Designing a minibinder for flagellar protein FlgN

The target is flagellar protein FlgN from unclassified Bacillota.

Target sequence: MAVHTDQLSRLAEILSAQHELCQQLIASADKQREAIRDRRPTVIEETAREQEELLGELSRWEEERIALVGADGPDLAAIIKQAPAPWRERLGELRRQVRAALATVVEKTRINQKLLEQELALISWYLSMLSPDDANTYSNPGGRRAARPAGPLALDTRA

Starting binder: MDALYKALEKVDKKNKKFYKAADSAEDGDDSKEKARKLYKKYKDDDDESSPAIAILALLLANL

A model of the two together, with the target as the first chain:
Amino acid sequence: MAVHTDQLSRLAEILSAQHELCQQLIASADKQREAIRDRRPTVIEETAREQEELLGELSRWEEERIALVGADGPDLAAIIKQAPAPWRERLGELRRQVRAALATVVEKTRINQKLLEQELALISWYLSMLSPDDANTYSNPGGRRAARPAGPLALDTRA
Amino acid sequence: MDALYKALEKVDKKNKKFYKAADSAEDGDDSKEKARKLYKKYKDDDDESSPAIAILALLLANL
Repeated sequence: MAVHTDQLSRLAEILSAQHELCQQLIASADKQREAIRDRRPTVIEETAREQEELLGELSRWEEERIALVGADGPDLAAIIKQAPAPWRERLGELRRQVRAALATVVEKTRINQKLLEQELALISWYLSMLSPDDANTYSNPGGRRAARPAGPLALDTRA
Repeated sequence: MDALYKALEKVDKKNKKFYKAADSAEDGDDSKEKARKLYKKYKDDDDESSPAIAILALLLANL
């Protein structure tokens, strides 16, 4: 990609918009973690839809970036290396910010995944104690953990 | 409990796609091509979450 001032300015705009969307994704992931902990299904689904909308907006900006630099064009690191010094610093900071925010989104999504898997396992255990046939109906192949529970979680279902 | 179970399953399905997208963006010679293939596959998918999650793979691979 040849370095053109208009293209560099547009690239900075795209990255700035994507960074802001990543911050909103981080906030949504935090809200979803709390909703999973509090077992609030409506809020869990609301945050999932919110994240889909935010990722949709990221998609529109990313398609704009691809149109700008070309599908087979240089990656952002290569563009920055060839850019004039004022742009090299500006774009480098934006790249760092977007990369850090995306890494945080991935990590928070992993945390939420672990929490929801724990909740699914607890529900499957509870159902298997009441009726093994009903547990098969609810605990699909991905959710079945053990044939017969015997852990301390059975005590909670007796309360 | 039925509503909670369904909400958790929905997020579980989406998060697994998200991990696949993030994994495709891992360092490697072909990470960009993997991300582009994933994006093309999910862009027109009937699942509303798939196109958005696939774009994350493109972002990670091109940064």

Every structure and binding outcome here comes from computation, not experiment.

1. Does Y19I+L63T leave predicted binding intact? Binder Tyr19 touches target Arg110, while the binder's terminal Leu63 meets target Val98 and Arg99 and makes a backbone hydrogen bond to target Arg95. Result: Yes, and it improves it. Ile19 adds target Thr109 and Gln113. Thr63 gives up target Arg99 but hydrogen-bonds to target Arg65, so a small polar residue may suit this arginine-rich site. Either substitution could be responsible, and both are carried forward.

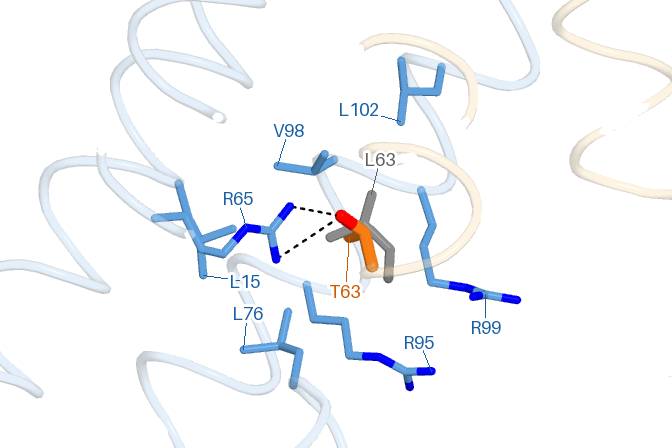
L63T near target Arg65, Arg95, Val98 and Arg99, with the old side chain gray, the new one orange and target residues blue. Here and below, any dashes link polar atoms that lie close in one sampled model; the text follows the consensus of the predictions, so the two can differ.

2. What is the expected outcome of F18Y+L59M? Binder Phe18 lies against target Leu55, Val105, Val106 and Thr109, and binder Leu59 against target Leu58, Glu62 and Leu102. Result: Likely improved relative to the best design so far. Tyr18 keeps only target Leu55 and Thr109, while Met59 adds target Gln18. Flexible methionine may fit this partly nonpolar site better, though its effect is not isolated. This mutant becomes the best design so far.

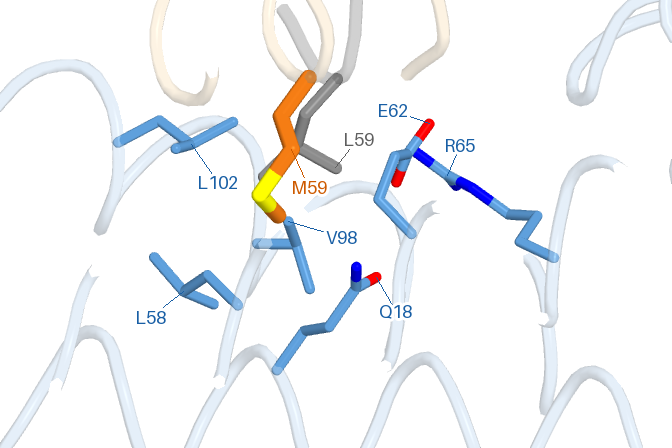
L59M among target Gln18, Leu58, Glu62 and Leu102.

3. How does L56F+N62F compare with the best design so far? Binder Leu56 contacts target Leu55 and Val105, and binder Asn62 hydrogen-bonds to target Glu62. Result: It falls short in predicted affinity. Phe56 trades target Val105 for Leu102 and Val106. Phe62 reaches target Asp75 and forms a backbone hydrogen bond with target Leu76, but its ring cannot replace the bond to the glutamate, a plausible cost.

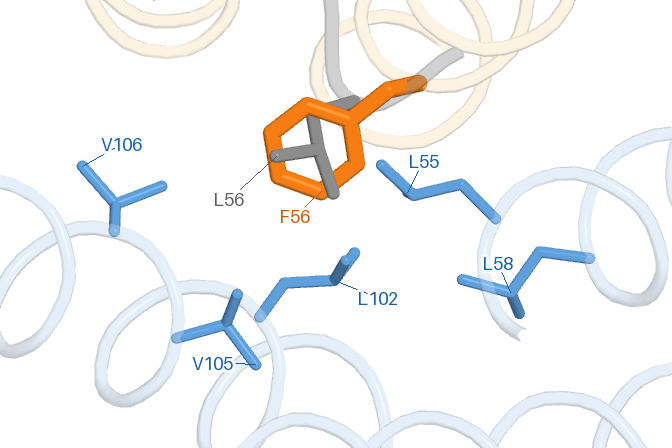
L56F beside target Leu55, Leu102, Val105 and Val106.

4. If the best design so far acquires L8F+I55F, which way does predicted binding move? Binder Leu8 touches target Leu116, Glu119 and Leu120, while binder Ile55 touches target Leu55, Leu58, Ser59 and Glu62. Result: Sharply downward, most likely. Phe8 adds target Ile36, Ile44 and Ile123, but Phe55 leaves both of its target leucines and picks up target Glu63. The rings may be too bulky here, and extra contacts need not mean a better fit.

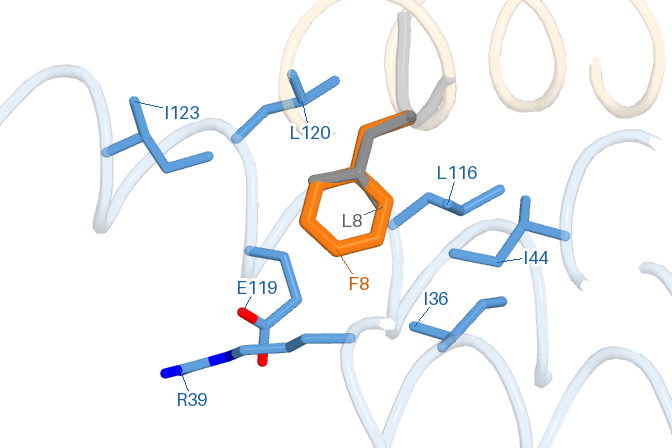
L8F among target Ile36, Ile44, Leu116, Leu120 and Ile123.

5. Does Y18I+M59L make a better, worse or equivalent binder? Binder Tyr18 meets target Leu55 and Thr109, and binder Met59 meets target Gln18, Leu58, Glu62 and Leu102. Result: A worse binder, by prediction. Both new residues keep the same partners, so those contacts do not explain the decline. Shape may matter, or the accompanying shifts in the binder's first helix.

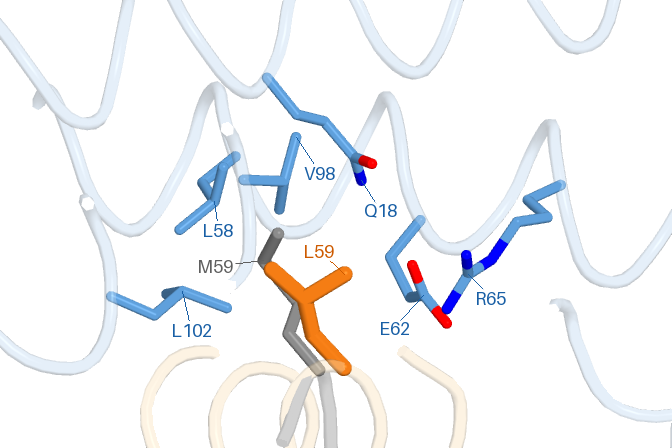
M59L near target Gln18, Leu58, Glu62 and Leu102.

6. Does A3M+A52I leave predicted binding intact? Binder Ala3 rests on target Pro41, and binder Ala52 on target Leu55. Result: No, it impairs it severely. Neither larger side chain finds a new partner, and binder Lys10 loses its salt bridge to target Glu45. Added bulk at a close approach may push the helices out of position.

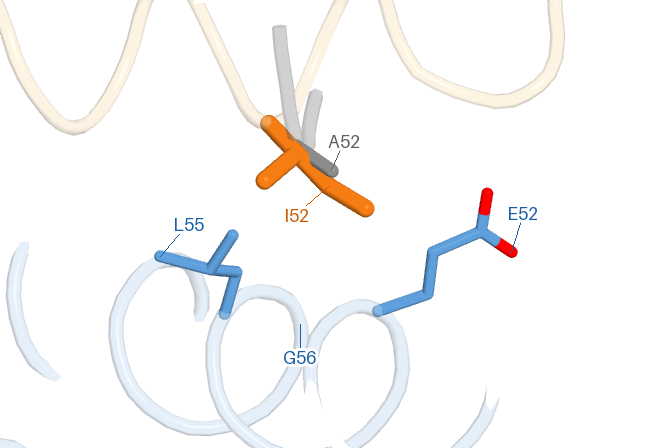
A52I beside target Glu52, Leu55 and Gly56.

7. What should we expect from N15R+A22Y? Binder Asn15 hydrogen-bonds to target Gln32 and touches target Thr109 and Gln113, while binder Ala22 touches target Val106. Result: Binding is likely much impaired. Arg15 and Tyr22 keep those partners, but binder Val11 loses target Ile44 and Ala48. The much larger side chains may keep the first helix from seating properly.

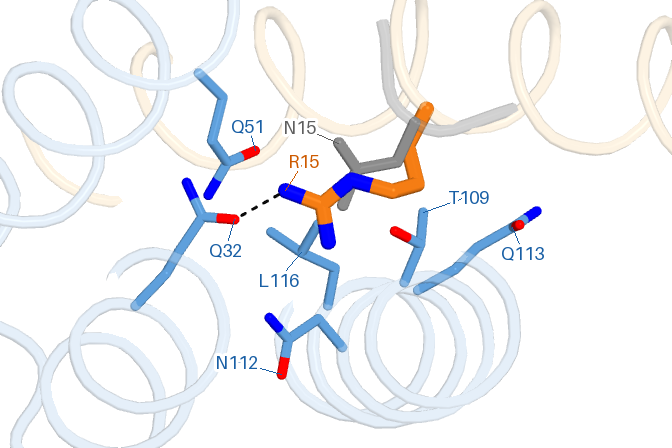
N15R among target Gln32, Thr109 and Gln113.

8. How does V11A+N15Q compare in affinity? Binder Val11 contacts target Ile44, Ala48 and Leu116, and binder Asn15 has its hydrogen bond to target Gln32. Result: It is predicted to match the best design so far closely. Ala11 retains only target Leu116, while Gln15 hydrogen-bonds to both Gln32 and Gln51 of the target. The added bond may offset the lost packing. Neither substitution is carried forward.

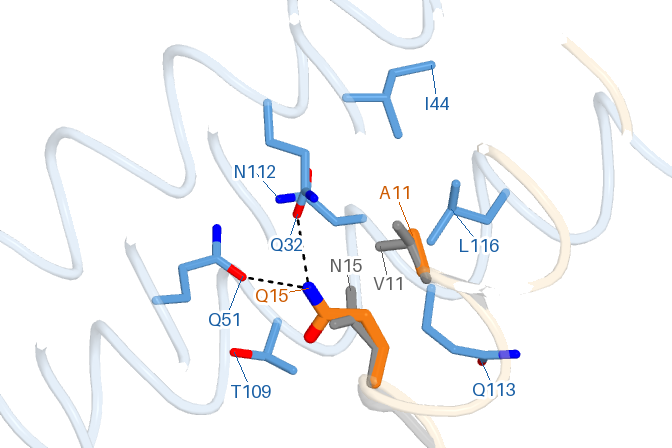
V11A and N15Q near target Gln32, Ile44, Gln51 and Leu116.

9. Which way would K14R+K16Y move predicted binding? Binder Lys14 forms a salt bridge with target Glu52, while binder Lys16 forms one with target Glu117 and touches target Gln113. Result: Downward, most likely. Arg14 preserves its bridge, but neutral Tyr16 meets only target Gln113, with a backbone hydrogen bond. Binder Lys10 also loses its bridge to target Glu45, so weaker charge pairing is a reasonable explanation.

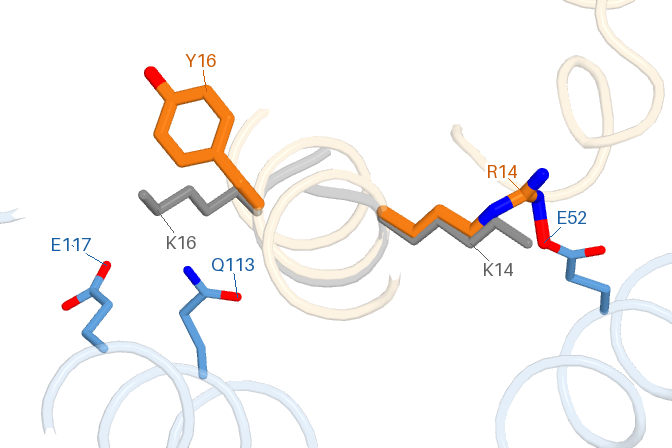
K14R and K16Y near target Glu52, Gln113 and Glu117.

10. Is Y18P+A22Q better, worse or equivalent? Binder Tyr18 sits against target Leu55 and Thr109, and binder Ala22 against target Val106. Result: A far worse binder, by prediction. Neither new residue holds a stable contact, and the binder shifts on the target. Proline lacks the backbone NH that a helix needs and probably distorts this one, though Gln22 may contribute.

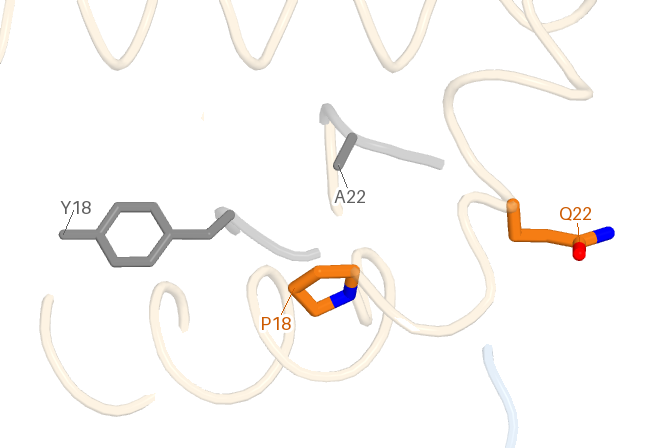
Y18P and A22Q, with the old binder overlaid on the new pose and no target residue near enough to draw.

11. Does Y5D+N62F leave predicted binding intact? Binder Tyr5 covers target Leu120 and Ile123, and binder Asn62 hydrogen-bonds to target Glu62. Result: No, it impairs it. Asp5 keeps only target Ile123, and Phe62 again exchanges the glutamate for target Asp75 and Leu76. A charge beside a nonpolar patch and the lost side-chain hydrogen bond could both hurt.

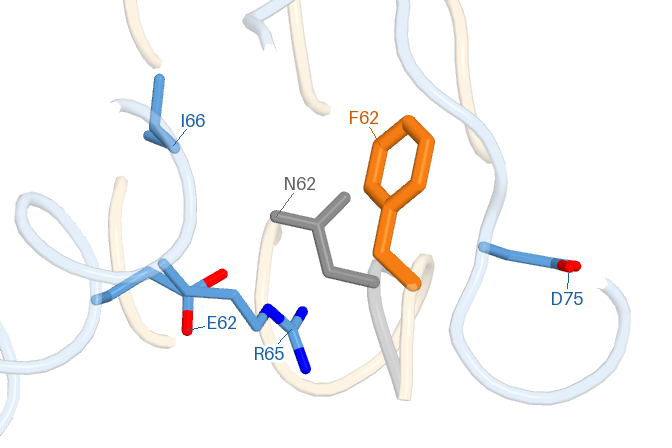
N62F near target Glu62, Arg65, Ile66 and Asp75.

12. What is the expected outcome of K16H+A52I? Binder Lys16 touches target Gln113 and pairs with target Glu117, while binder Ala52 touches target Leu55. Result: Binding is likely impaired. His16, shorter and mostly uncharged, loses the salt bridge, and Ile52 adds only target Gly56. This echoes the earlier mutants at both positions, suggesting a preference for positive charge at 16 and a small residue at 52.

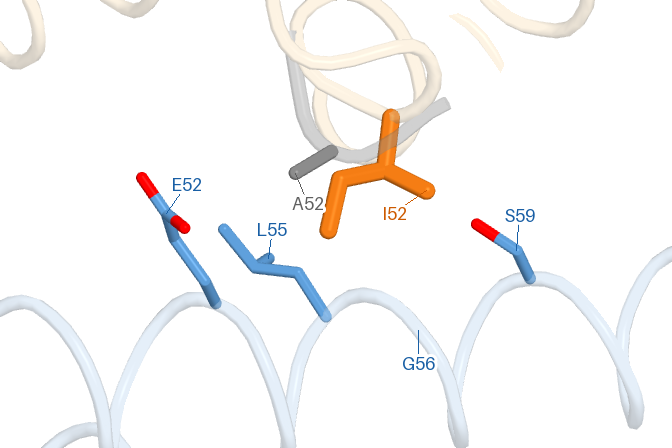
A52I near target Leu55, Gly56 and Ser59.

13. How does K14R+L56A compare with the best design so far? Binder Lys14 pairs with target Glu52, and binder Leu56 contacts target Leu55 and Val105. Result: It falls short in predicted affinity. Arg14 again keeps the salt bridge, whereas Ala56 only grazes target Leu55. Lost nonpolar packing seems the likelier cause, although arginine is never tested alone.

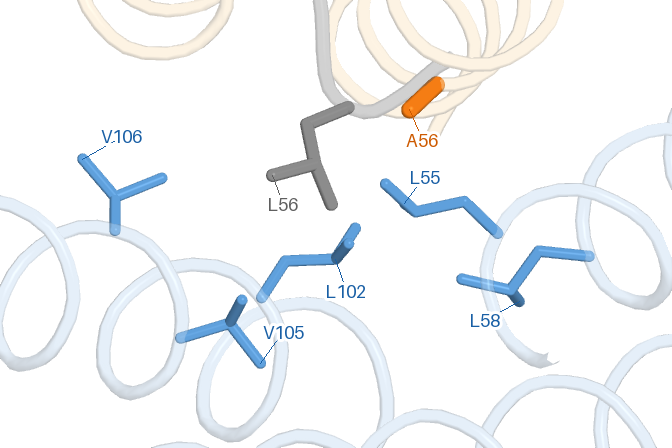
L56A facing target Leu55, Leu58, Leu102 and Val105.

14. Where would N15H+N62Q take predicted binding? Binder Asn15 and Asn62 hydrogen-bond to target Gln32 and Glu62, respectively. Result: Far downward, most likely. His15 keeps its bond and adds target Asn112 and Leu116, but Gln62 loses its bond and only brushes its neighbors. Binder Tyr39 also loses its hydrogen bond to target Glu63. A rigid ring may fit position 15 poorly, and even a slightly longer amide may be misplaced at 62.

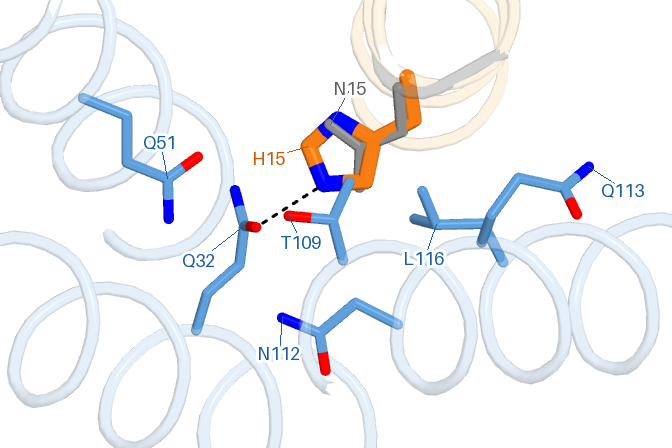
N15H among target Gln32, Asn112, Gln113 and Leu116.

15. Is K14P+N15H better, worse or equivalent? Binder Lys14 pairs with target Glu52, and binder Asn15 meets target Gln32, Thr109 and Gln113. Result: A far worse binder, by prediction. His15 retains those partners, but Pro14 has no lasting target contact. Proline removes a salt bridge and probably bends the helix, though histidine, present in the previous mutant too, may share the blame.

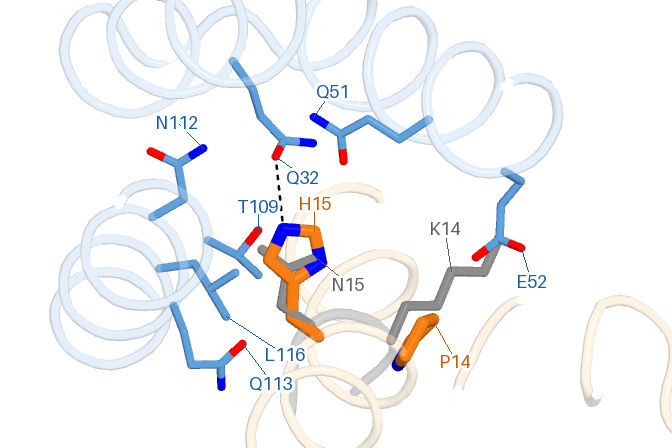
K14P and N15H near target Gln32, Glu52, Thr109 and Gln113.

16. Does D12A+L56M leave predicted binding intact? Binder Asp12 touches target Leu116 and Leu120 and lies near the like-charged target Glu117, while binder Leu56 meets target Leu55 and Val105. Result: No, it impairs it. Ala12 removes the repulsion and makes a backbone hydrogen bond to target Gln113, but loses target Leu120. Met56 loses target Val105, and binder Lys16 loses its salt bridge. These losses may outweigh the relief.

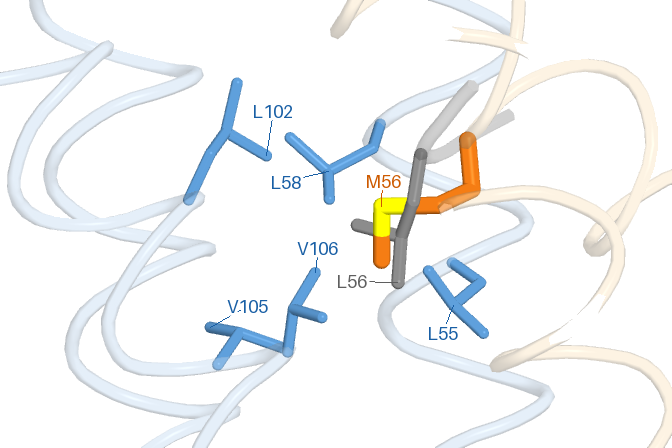
L56M beside target Leu55, Leu102 and Val105.

The best design overall is the second mutant, carrying F18Y+Y19I+L59M+L63T. It is predicted to bind far better than the starting binder, with a confidently modelled interface.

Final binder: MDALYKALEKVDKKNKKYIKAADSAEDGDDSKEKARKLYKKYKDDDDESSPAIAILALMLANT

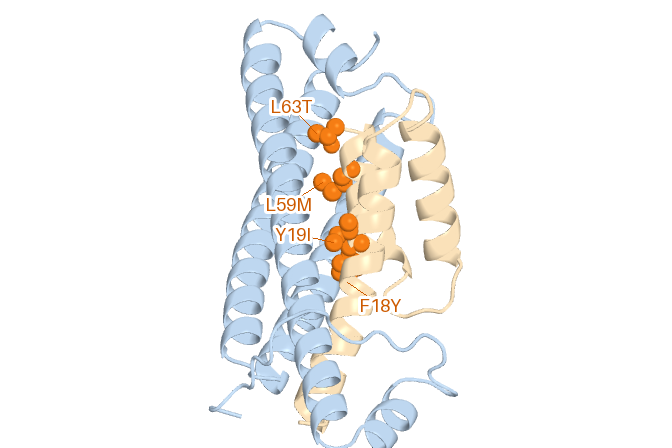
The final complex, with the target pale blue, the binder pale orange and the side chains that differ from the start as orange spheres.

What does FlgN want from a binder? The predictions favor nonpolar packing from the first and third helices, with the caution that every substitution was tested in a pair. Binder Leu4, Tyr5 and Leu8 cover the region around target Leu116, Leu120 and Ile123, and binder Tyr18 and Ile19 meet target Thr109. Binder Ile55, Leu56 and Met59 supply medium-sized hydrophobic side chains for target Leu55, Leu58, Leu102 and Val105. Every replacement of binder Leu56 loses that valine.

Among polar residues, the predictions favor binder lysines at 10, 14 and 16, opposite target Glu45, Glu52 and Glu117. They also favor an amide at binder position 15 for target Gln32, binder Asn62 for target Glu62, and binder Thr63 for target Arg65. They argue against enlarging the binder's alanines at 3, 22 and 52, adding rings at 8, 15, 55 or 62, and placing proline in the first helix.